Substitutions in an antibody Fv against a Sphingomonadales acyl-CoA thioesterase

The target, acyl-CoA thioesterase from Sphingomonadales: MPFTTRAQVRFADVDPAGIVFYPRYFEMLNGAVEDWFEQKLGMDFASMHLDHHIGVPTVKLETEFVSPSRLGDRLEITITPQRLGRTSCGISIVFTGEGRERLRAQVVLVCMDLVSHRPVEWPEGVRAAIEAGLVPA

The starting Fv, numbered sequentially along its heavy (H:) and light (L:) chains: VH: QVQLVQSGAEVKKPGASVKVSCKASGYDFVIYVIHWVRQAPGQGLEWMGYIAPGPGVTKYNEKFRGKATMTSDTSASTAYMELSSLRSDDTAVYYCARLEQYKKPLAYWGQGTTVTVSS VL: DIVMTQSPSTLSASVGDRVTITCKASQDIDDYLAWYQQKPGKAPKLLISDADDLQSGVPSRFSGSGSGTEFTLTISSLQPDDFATYFCQQYDETPFTFGQGTKLEIK

Predicted structure:
Amino acid sequence: MPFTTRAQVRFADVDPAGIVFYPRYFEMLNGAVEDWFEQKLGMDFASMHLDHHIGVPTVKLETEFVSPSRLGDRLEITITPQRLGRTSCGISIVFTGEGRERLRAQVVLVCMDLVSHRPVEWPEGVRAAIEAGLVPA
Amino acid sequence: QVQLVQSGAEVKKPGASVKVSCKASGYDFVIYVIHWVRQAPGQGLEWMGYIAPGPGVTKYNEKFRGKATMTSDTSASTAYMELSSLRSDDTAVYYCARLEQYKKPLAYWGQGTTVTVSS
Amino acid sequence: DIVMTQSPSTLSASVGDRVTITCKASQDIDDYLAWYQQKPGKAPKLLISDADDLQSGVPSRFSGSGSGTEFTLTISSLQPDDFATYFCQQYDETPFTFGQGTKLEIK
Repeated sequence: MPFTTRAQVRFADVDPAGIVFYPRYFEMLNGAVEDWFEQKLGMDFASMHLDHHIGVPTVKLETEFVSPSRLGDRLEITITPQRLGRTSCGISIVFTGEGRERLRAQVVLVCMDLVSHRPVEWPEGVRAAIEAGLVPA
Repeated sequence: QVQLVQSGAEVKKPGASVKVSCKASGYDFVIYVIHWVRQAPGQGLEWMGYIAPGPGVTKYNEKFRGKATMTSDTSASTAYMELSSLRSDDTAVYYCARLEQYKKPLAYWGQGTTVTVSS
Repeated sequence: DIVMTQSPSTLSASVGDRVTITCKASQDIDDYLAWYQQKPGKAPKLLISDADDLQSGVPSRFSGSGSGTEFTLTISSLQPDDFATYFCQQYDETPFTFGQGTKLEIK
């Protein structure tokens, strides 16, 4: 079952015409990934970074901007894991507002040891949770 | 050092239920999955399933779906397995175990909990 | 489900003998195979991972070989402590499955 979280387009997110300035989507995207880890995968980013010395860098991001978002819009951000490797995870992220697709992205995340800066295996519990939600292509 | 310490032996009557505990120490409980394995008297080993304590995600061997319920308490670093509607053929030793890591075998085992079902 | 078939079911041998236990998988499991030793009343003890990787603290008289569908555990010179039941296990995919066991008895 896909994971969904929400963001609201705020004044700081838009240009003078009230349209989302595109880098702000990536702040929302990152927040949604953090929400996914905490709420669905059972391990928040603070615990991963501070207690386990594990980071989750994005190593690939492909984006298509489908339609504009405006000041005051309430966006739903849906994360669907599609591939799971030993140290990597491919996910689809879709932003929708008022039933209309706004942005779609393909993202590759890597589990990284923050001491050595090398890829490491996903924590087994995180892996099990990602596997339970996988939607293979 | 990784340790899994299980609750003591249980004697139950048919139709009852039993809850076996597995207390983990020496590692971060939410990082790893807890597997359950049973061994009937004089018989081989059967994998029953696992629980991921952080997210609460479970996976069951279909043979044990509806018989076993796996839960955990992360604040106590303890996994549980409840067996319901006990029958005499549920008499076995039940082990909790943990993988060494992904795509590695079950390296850390509890001492086992003997459940005896008799009238 | 991957079926693991062990042979023989029972093996009688003397101290000093060389013994071989075979395990066959119903499909290719690469090298995702473990060997365990179990003594009465005790939990299984992991001896070998990845078909041929000897666990720390396990005597060098134990060795494993094979890949794909056929695997072998060899004990080159039996010691009194080696009389036990031995299991293979695949961990390529869930459900994890075990061989039925080989009871190694003193002759």

All structures and binding effects described here were computed, and none was measured.

1. According to the prediction, H:Pro105Gly+L:Asp92Tyr bound worse than its parent, the starting design. Neither original residue, in CDR-H3 and CDR-L3 respectively, had a stable contact with the target. The variant could not be placed reliably, so contacts did not explain the loss.

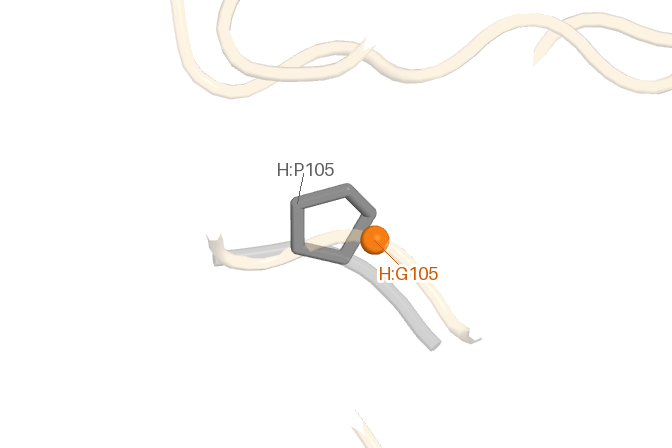
H:Pro105Gly is overlaid on the parent's pose, with the old side chain gray and the new orange; target residues, blue elsewhere, are too distant to appear. Each close-up shows one of several predicted models, with close polar atoms joined by dashes; some don't hold up in repeat predictions, and the text doesn't count them.

2. H:Val30Ile+L:Asp92Tyr rendered the Fv a weaker predicted binder than the parent. H:Val30, in CDR-H1, had grazed target Met43 and Gly125, but the variant's pose was uncertain. Suspicion fell on L:Asp92Tyr, common to both variants so far, although it was not tested alone.

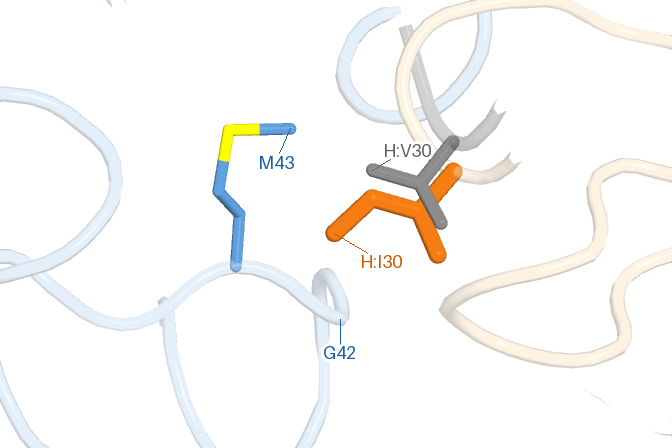
H:Val30Ile is shown with target Gly42 and Met43.

3. Versus the parent, H:Pro55Ser was predicted to bind far better. The CDR-H2 proline had rested against target Leu41, Gly42 and Ala129, whereas serine kept only Leu41, so added packing was not the explanation. Proline restricts the backbone and lacks an amide hydrogen, and replacing it may have let the loop settle more comfortably. This variant became the parent.

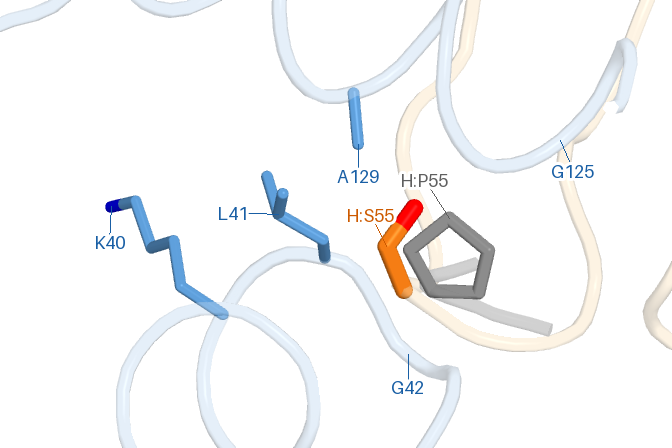
H:Pro55Ser is shown with target Leu41, Gly42 and Ala129.

4. With H:Val30Ile+H:Gln101Gly introduced, the computed affinity rose. Isoleucine kept valine's glancing contacts with target Gly42 and Gly125 and also brushed the hydrophobic Met43. Position H:101, in CDR-H3, made no stable contact before or after, but its neighbour H:Tyr102 gained packing against target Arg86. Either the longer aliphatic side chain or a more flexible loop could have helped, and both substitutions were carried forward.

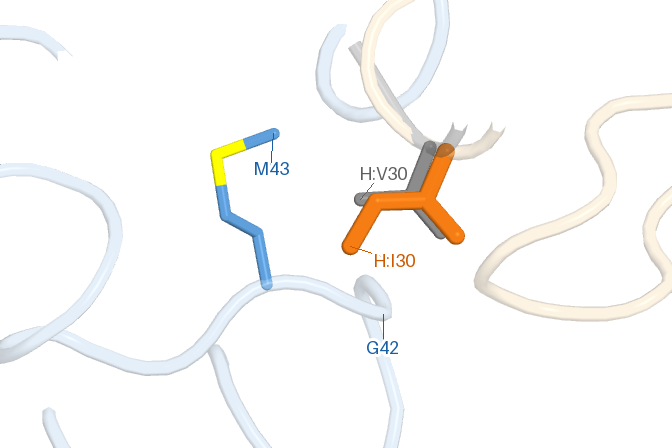
H:Val30Ile appears beside target Gly42 and Met43.

5. H:Tyr32Phe seemed neutral for binding in the model. Both rings lay against target Glu124 from CDR-H1, which suggested that the hydroxyl contributed little. The parent kept its tyrosine.

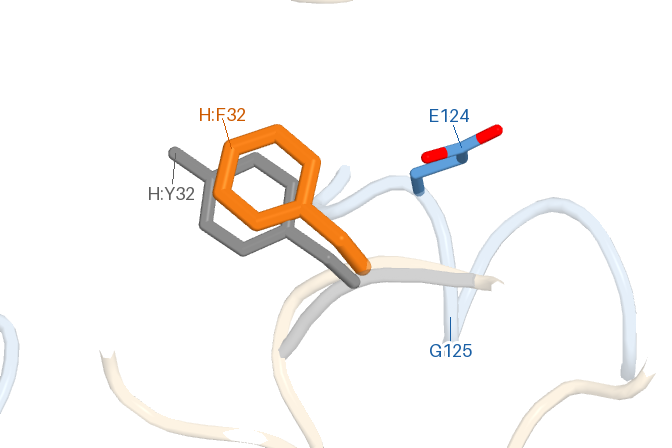
H:Tyr32Phe is shown with target Glu124 and Gly125.

6. Introducing H:Gly54Arg gave looser predicted binding. The CDR-H2 glycine had only skimmed target Gly42, while arginine packed against it and formed a salt bridge with target Asp44. These gains did not account for the result. Perhaps the loop needed glycine's backbone freedom, or the ion pair did not repay the cost of ordering and desolvating arginine. Glycine stayed.

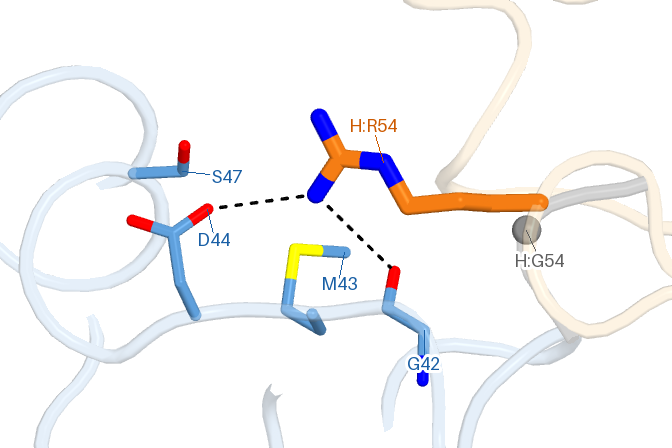
H:Gly54Arg is shown with target Gly42, Met43, Asp44 and Ser47.

7. The H:Ile31Phe+H:Ser55Ala variant bound worse than the parent, according to the prediction. In CDR-H1, phenylalanine preserved isoleucine's packing with target Met43, His52 and Pro123 and its main-chain hydrogen bonds to Glu124 and Gly125, and also reached Ile54. Alanine, like serine, lay against target Leu41. The ring may have been too bulky or the serine hydroxyl may have mattered, but the pair could not separate these possibilities. Neither was kept.

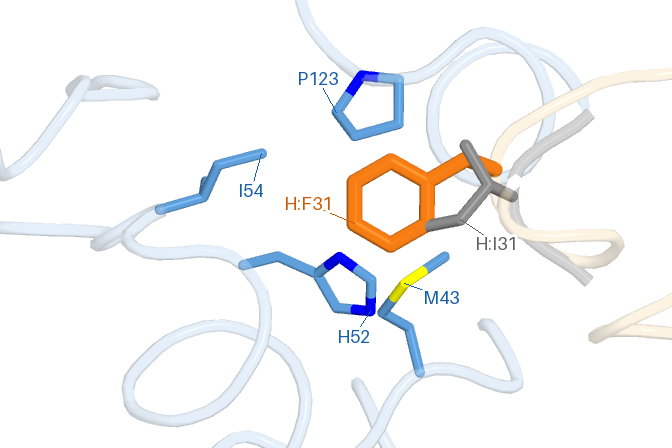
H:Ile31Phe is shown among target Met43, His52, Ile54 and Pro123.

8. H:Leu99Ser made the Fv a stronger predicted binder than the parent. The CDR-H3 leucine had pressed against target Glu124, and serine hydrogen-bonded to it instead. A hydroxyl probably suited that carboxylate better than a hydrocarbon did. Elsewhere, H:Ala52 gained packing against target Gly125, while H:Tyr102 lost its contacts with target Arg86 and Glu121, which were evidently dispensable here. This variant became the parent.

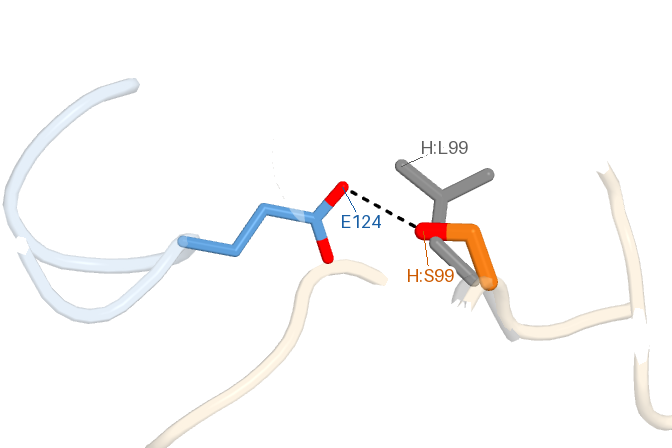
H:Leu99Ser is shown with target Glu124.

9. Compared with the parent, H:Ile30Tyr+H:Ser55Ala bound worse in the model. H:Ile30 by now packed against target Met43, and tyrosine traded that for faint contacts with target Gly42 and Gly125. Alanine again retained target Leu41. The lost hydrophobic contact was a plausible cause, but H:Ser55Ala had now appeared in two unfavorable pairs and could also have been responsible. The parent was unchanged.

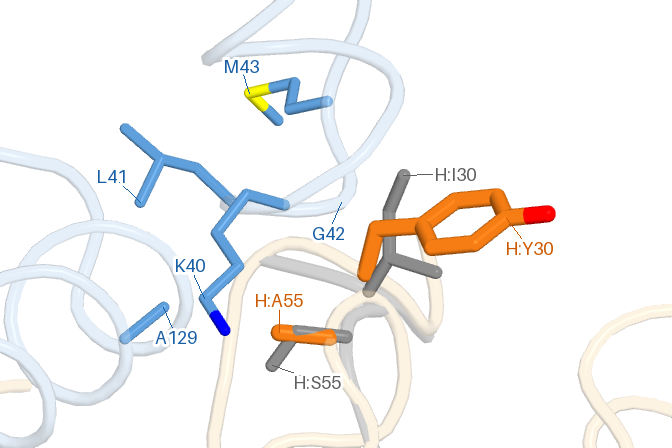
H:Ile30Tyr+H:Ser55Ala is shown with target Leu41, Gly42, Met43 and Ala129.

10. With H:Gly101Ala in place, the predicted affinity fell. Glycine had lightly touched target Glu124, and alanine added only a marginal contact with target Glu121. A penalty for a single methyl group suggested tight space or a CDR-H3 conformation that favored glycine, which was retained.

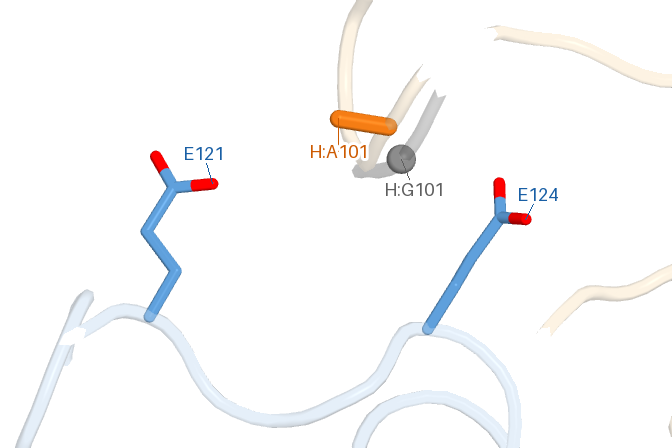
H:Gly101Ala is shown with target Glu121 and Glu124.

11. H:Val33Asn appeared to hurt modelled binding. Both CDR-H1 residues packed against target Glu124 and hydrogen-bonded to it through their backbone, so the contacts offered no explanation. Valine's branched, nonpolar side chain may have supported the loop better, and it remained in the parent.

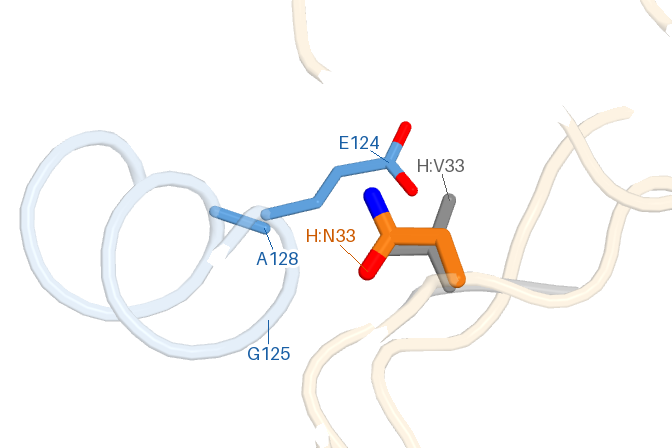
H:Val33Asn is shown with target Glu124, Gly125 and Ala128.

12. Introducing H:Tyr32Gln+H:Tyr50Val led to much looser predicted binding. Glutamine grazed target Glu124 and Gly125, as H:Tyr32 did in this parent. In CDR-H2, valine lost the contact of H:Tyr50 with target Ala128, and H:Ala52 came away from target Gly125. Poorer packing along this target helix was a likely cause, though the loss of either ring could have contributed. Both tyrosines stayed.

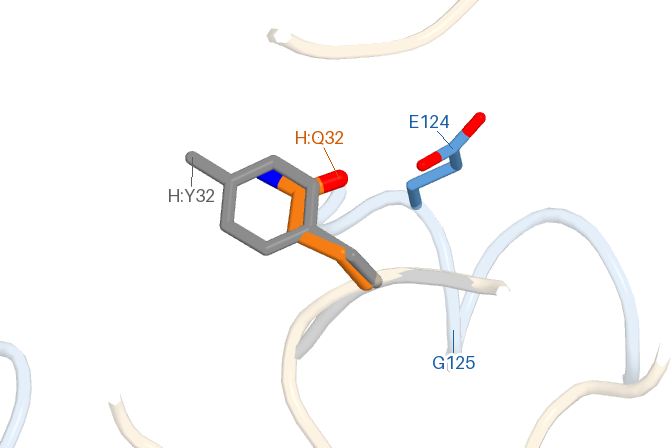
H:Tyr32Gln is shown with target Glu124 and Gly125.

13. According to the prediction, H:Tyr50Phe bound about as well as the parent. Phenylalanine covered target Ala128 as tyrosine had, implying that this small nonpolar residue was served by the ring and had little use for the hydroxyl. The substitution was not adopted.

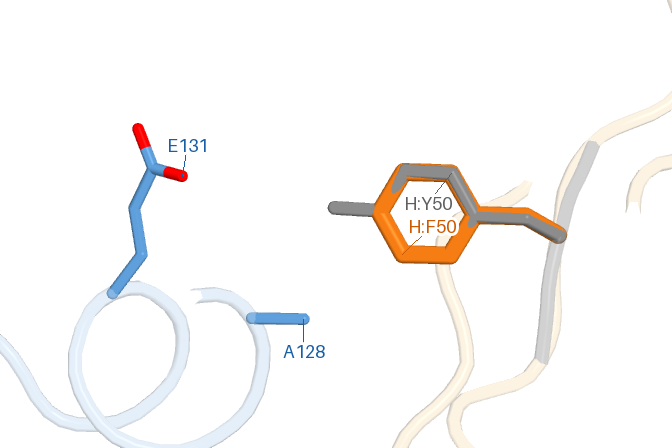
H:Tyr50Phe is shown with target Ala128 and Glu131.

14. H:Tyr50Met+H:Ala52Gln left the Fv a far weaker predicted binder than the parent. The original residues had sat against target Ala128 and Gly125 respectively, and the variant had no dependable pose. Glutamine may have been too large for the close approach to Gly125, or the aromatic ring may have been missed. The pair was dropped.

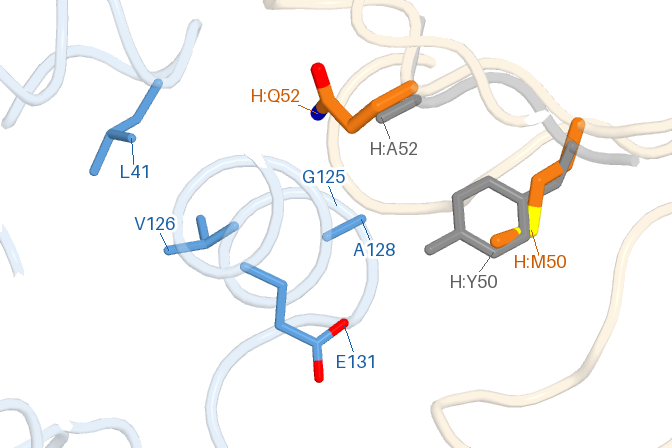
H:Tyr50Met+H:Ala52Gln is shown with target Leu41, Gly125, Val126 and Ala128.

15. Versus the parent, H:Gly54Gln+H:Gly101Asn was computed to bind far worse. Where the glycines had made only light contacts, glutamine packed against target Gly42 and asparagine hydrogen-bonded to target Glu121. H:Tyr102 gained a hydrogen bond to target Glu131, but H:Val57 lost its packing with target Ala132. Replacing each glycine singly had already been unfavorable, so strain in both loops may have outweighed the new bonds. Neither substitution was kept.

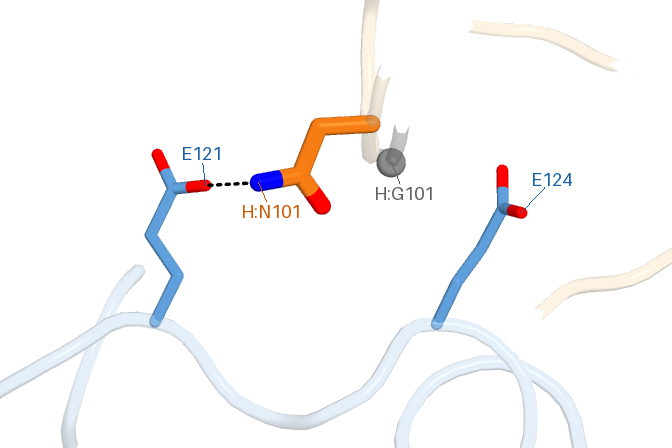
H:Gly101Asn is shown with target Glu121 and Glu124.

16. With H:Tyr32Gly introduced, the modelled affinity dropped. Faint contacts with target Glu124 and Gly125 persisted, but H:Val33 lost its backbone hydrogen bond to Glu124 while H:Gly101 gained one, and H:Ala52 no longer packed against Gly125. Given that phenylalanine had been tolerated, the ring probably helped hold its neighbours in position. Tyrosine was retained.

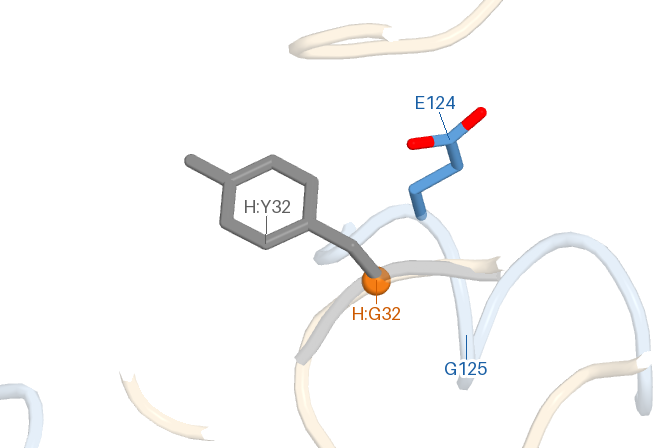
H:Tyr32Gly is shown with target Glu124 and Gly125.

17. H:Gly101His seemed to weaken binding in the prediction. Histidine, like glycine, scarcely reached target Glu124, so the contacts did not explain the difference. The result again fitted a loop that preferred no side chain here, and the parent stood.

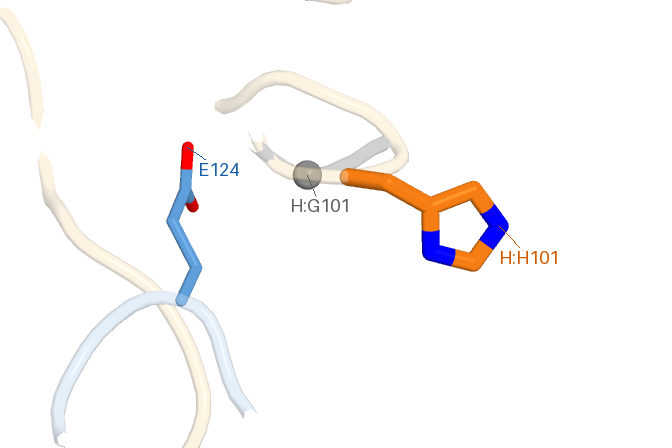
H:Gly101His is shown with target Glu124.

The best design overall was variant 8, which carried H:Val30Ile+H:Pro55Ser+H:Leu99Ser+H:Gln101Gly. It was predicted to bind far better than the start, and its interface was modelled with confidence.

Its sequence: VH: QVQLVQSGAEVKKPGASVKVSCKASGYDFIIYVIHWVRQAPGQGLEWMGYIAPGSGVTKYNEKFRGKATMTSDTSASTAYMELSSLRSDDTAVYYCARSEGYKKPLAYWGQGTTVTVSS VL: DIVMTQSPSTLSASVGDRVTITCKASQDIDDYLAWYQQKPGKAPKLLISDADDLQSGVPSRFSGSGSGTEFTLTISSLQPDDFATYFCQQYDETPFTFGQGTKLEIK

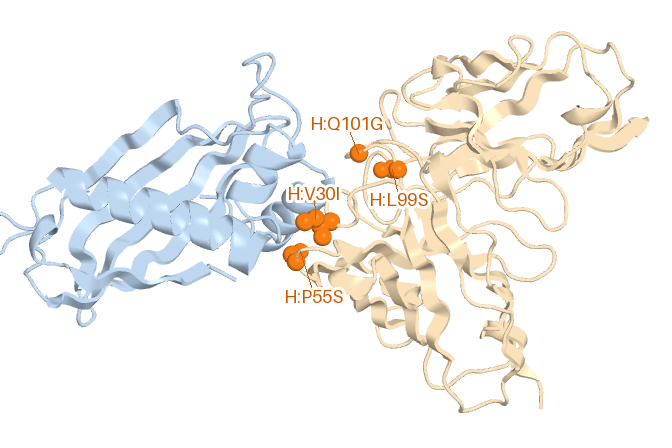
The final complex is shown with the target pale blue, the Fv pale orange and the side chains that differ from the start as orange spheres.

The predictions favored a binder that fitted closely against the target helix from Glu124 to Ala132 and the adjoining patch of Leu41, Met43 and His52. Target Glu124 was central, taking hydrogen bonds from the backbones of H:Ile31 and H:Val33 and from the small, polar H:Ser99. Aliphatic side chains at H:30 and H:31 covered target Met43, and H:Asp28 hydrogen-bonded to target His52. Along the target helix, the small H:Ala52 met Gly125, a tyrosine or phenylalanine at H:50 covered Ala128, H:Val57 lay against Ala129 and Ala132, and H:Tyr102 rested on Arg127.

Around these contacts, the models preferred an aromatic ring at H:32, valine over asparagine at H:33, serine at H:55 and glycine at H:54 and H:101. They disfavored proline at H:55, leucine at H:99 against the target's carboxylate, and replacement of either glycine, even when the new side chain offered a salt bridge or hydrogen bond.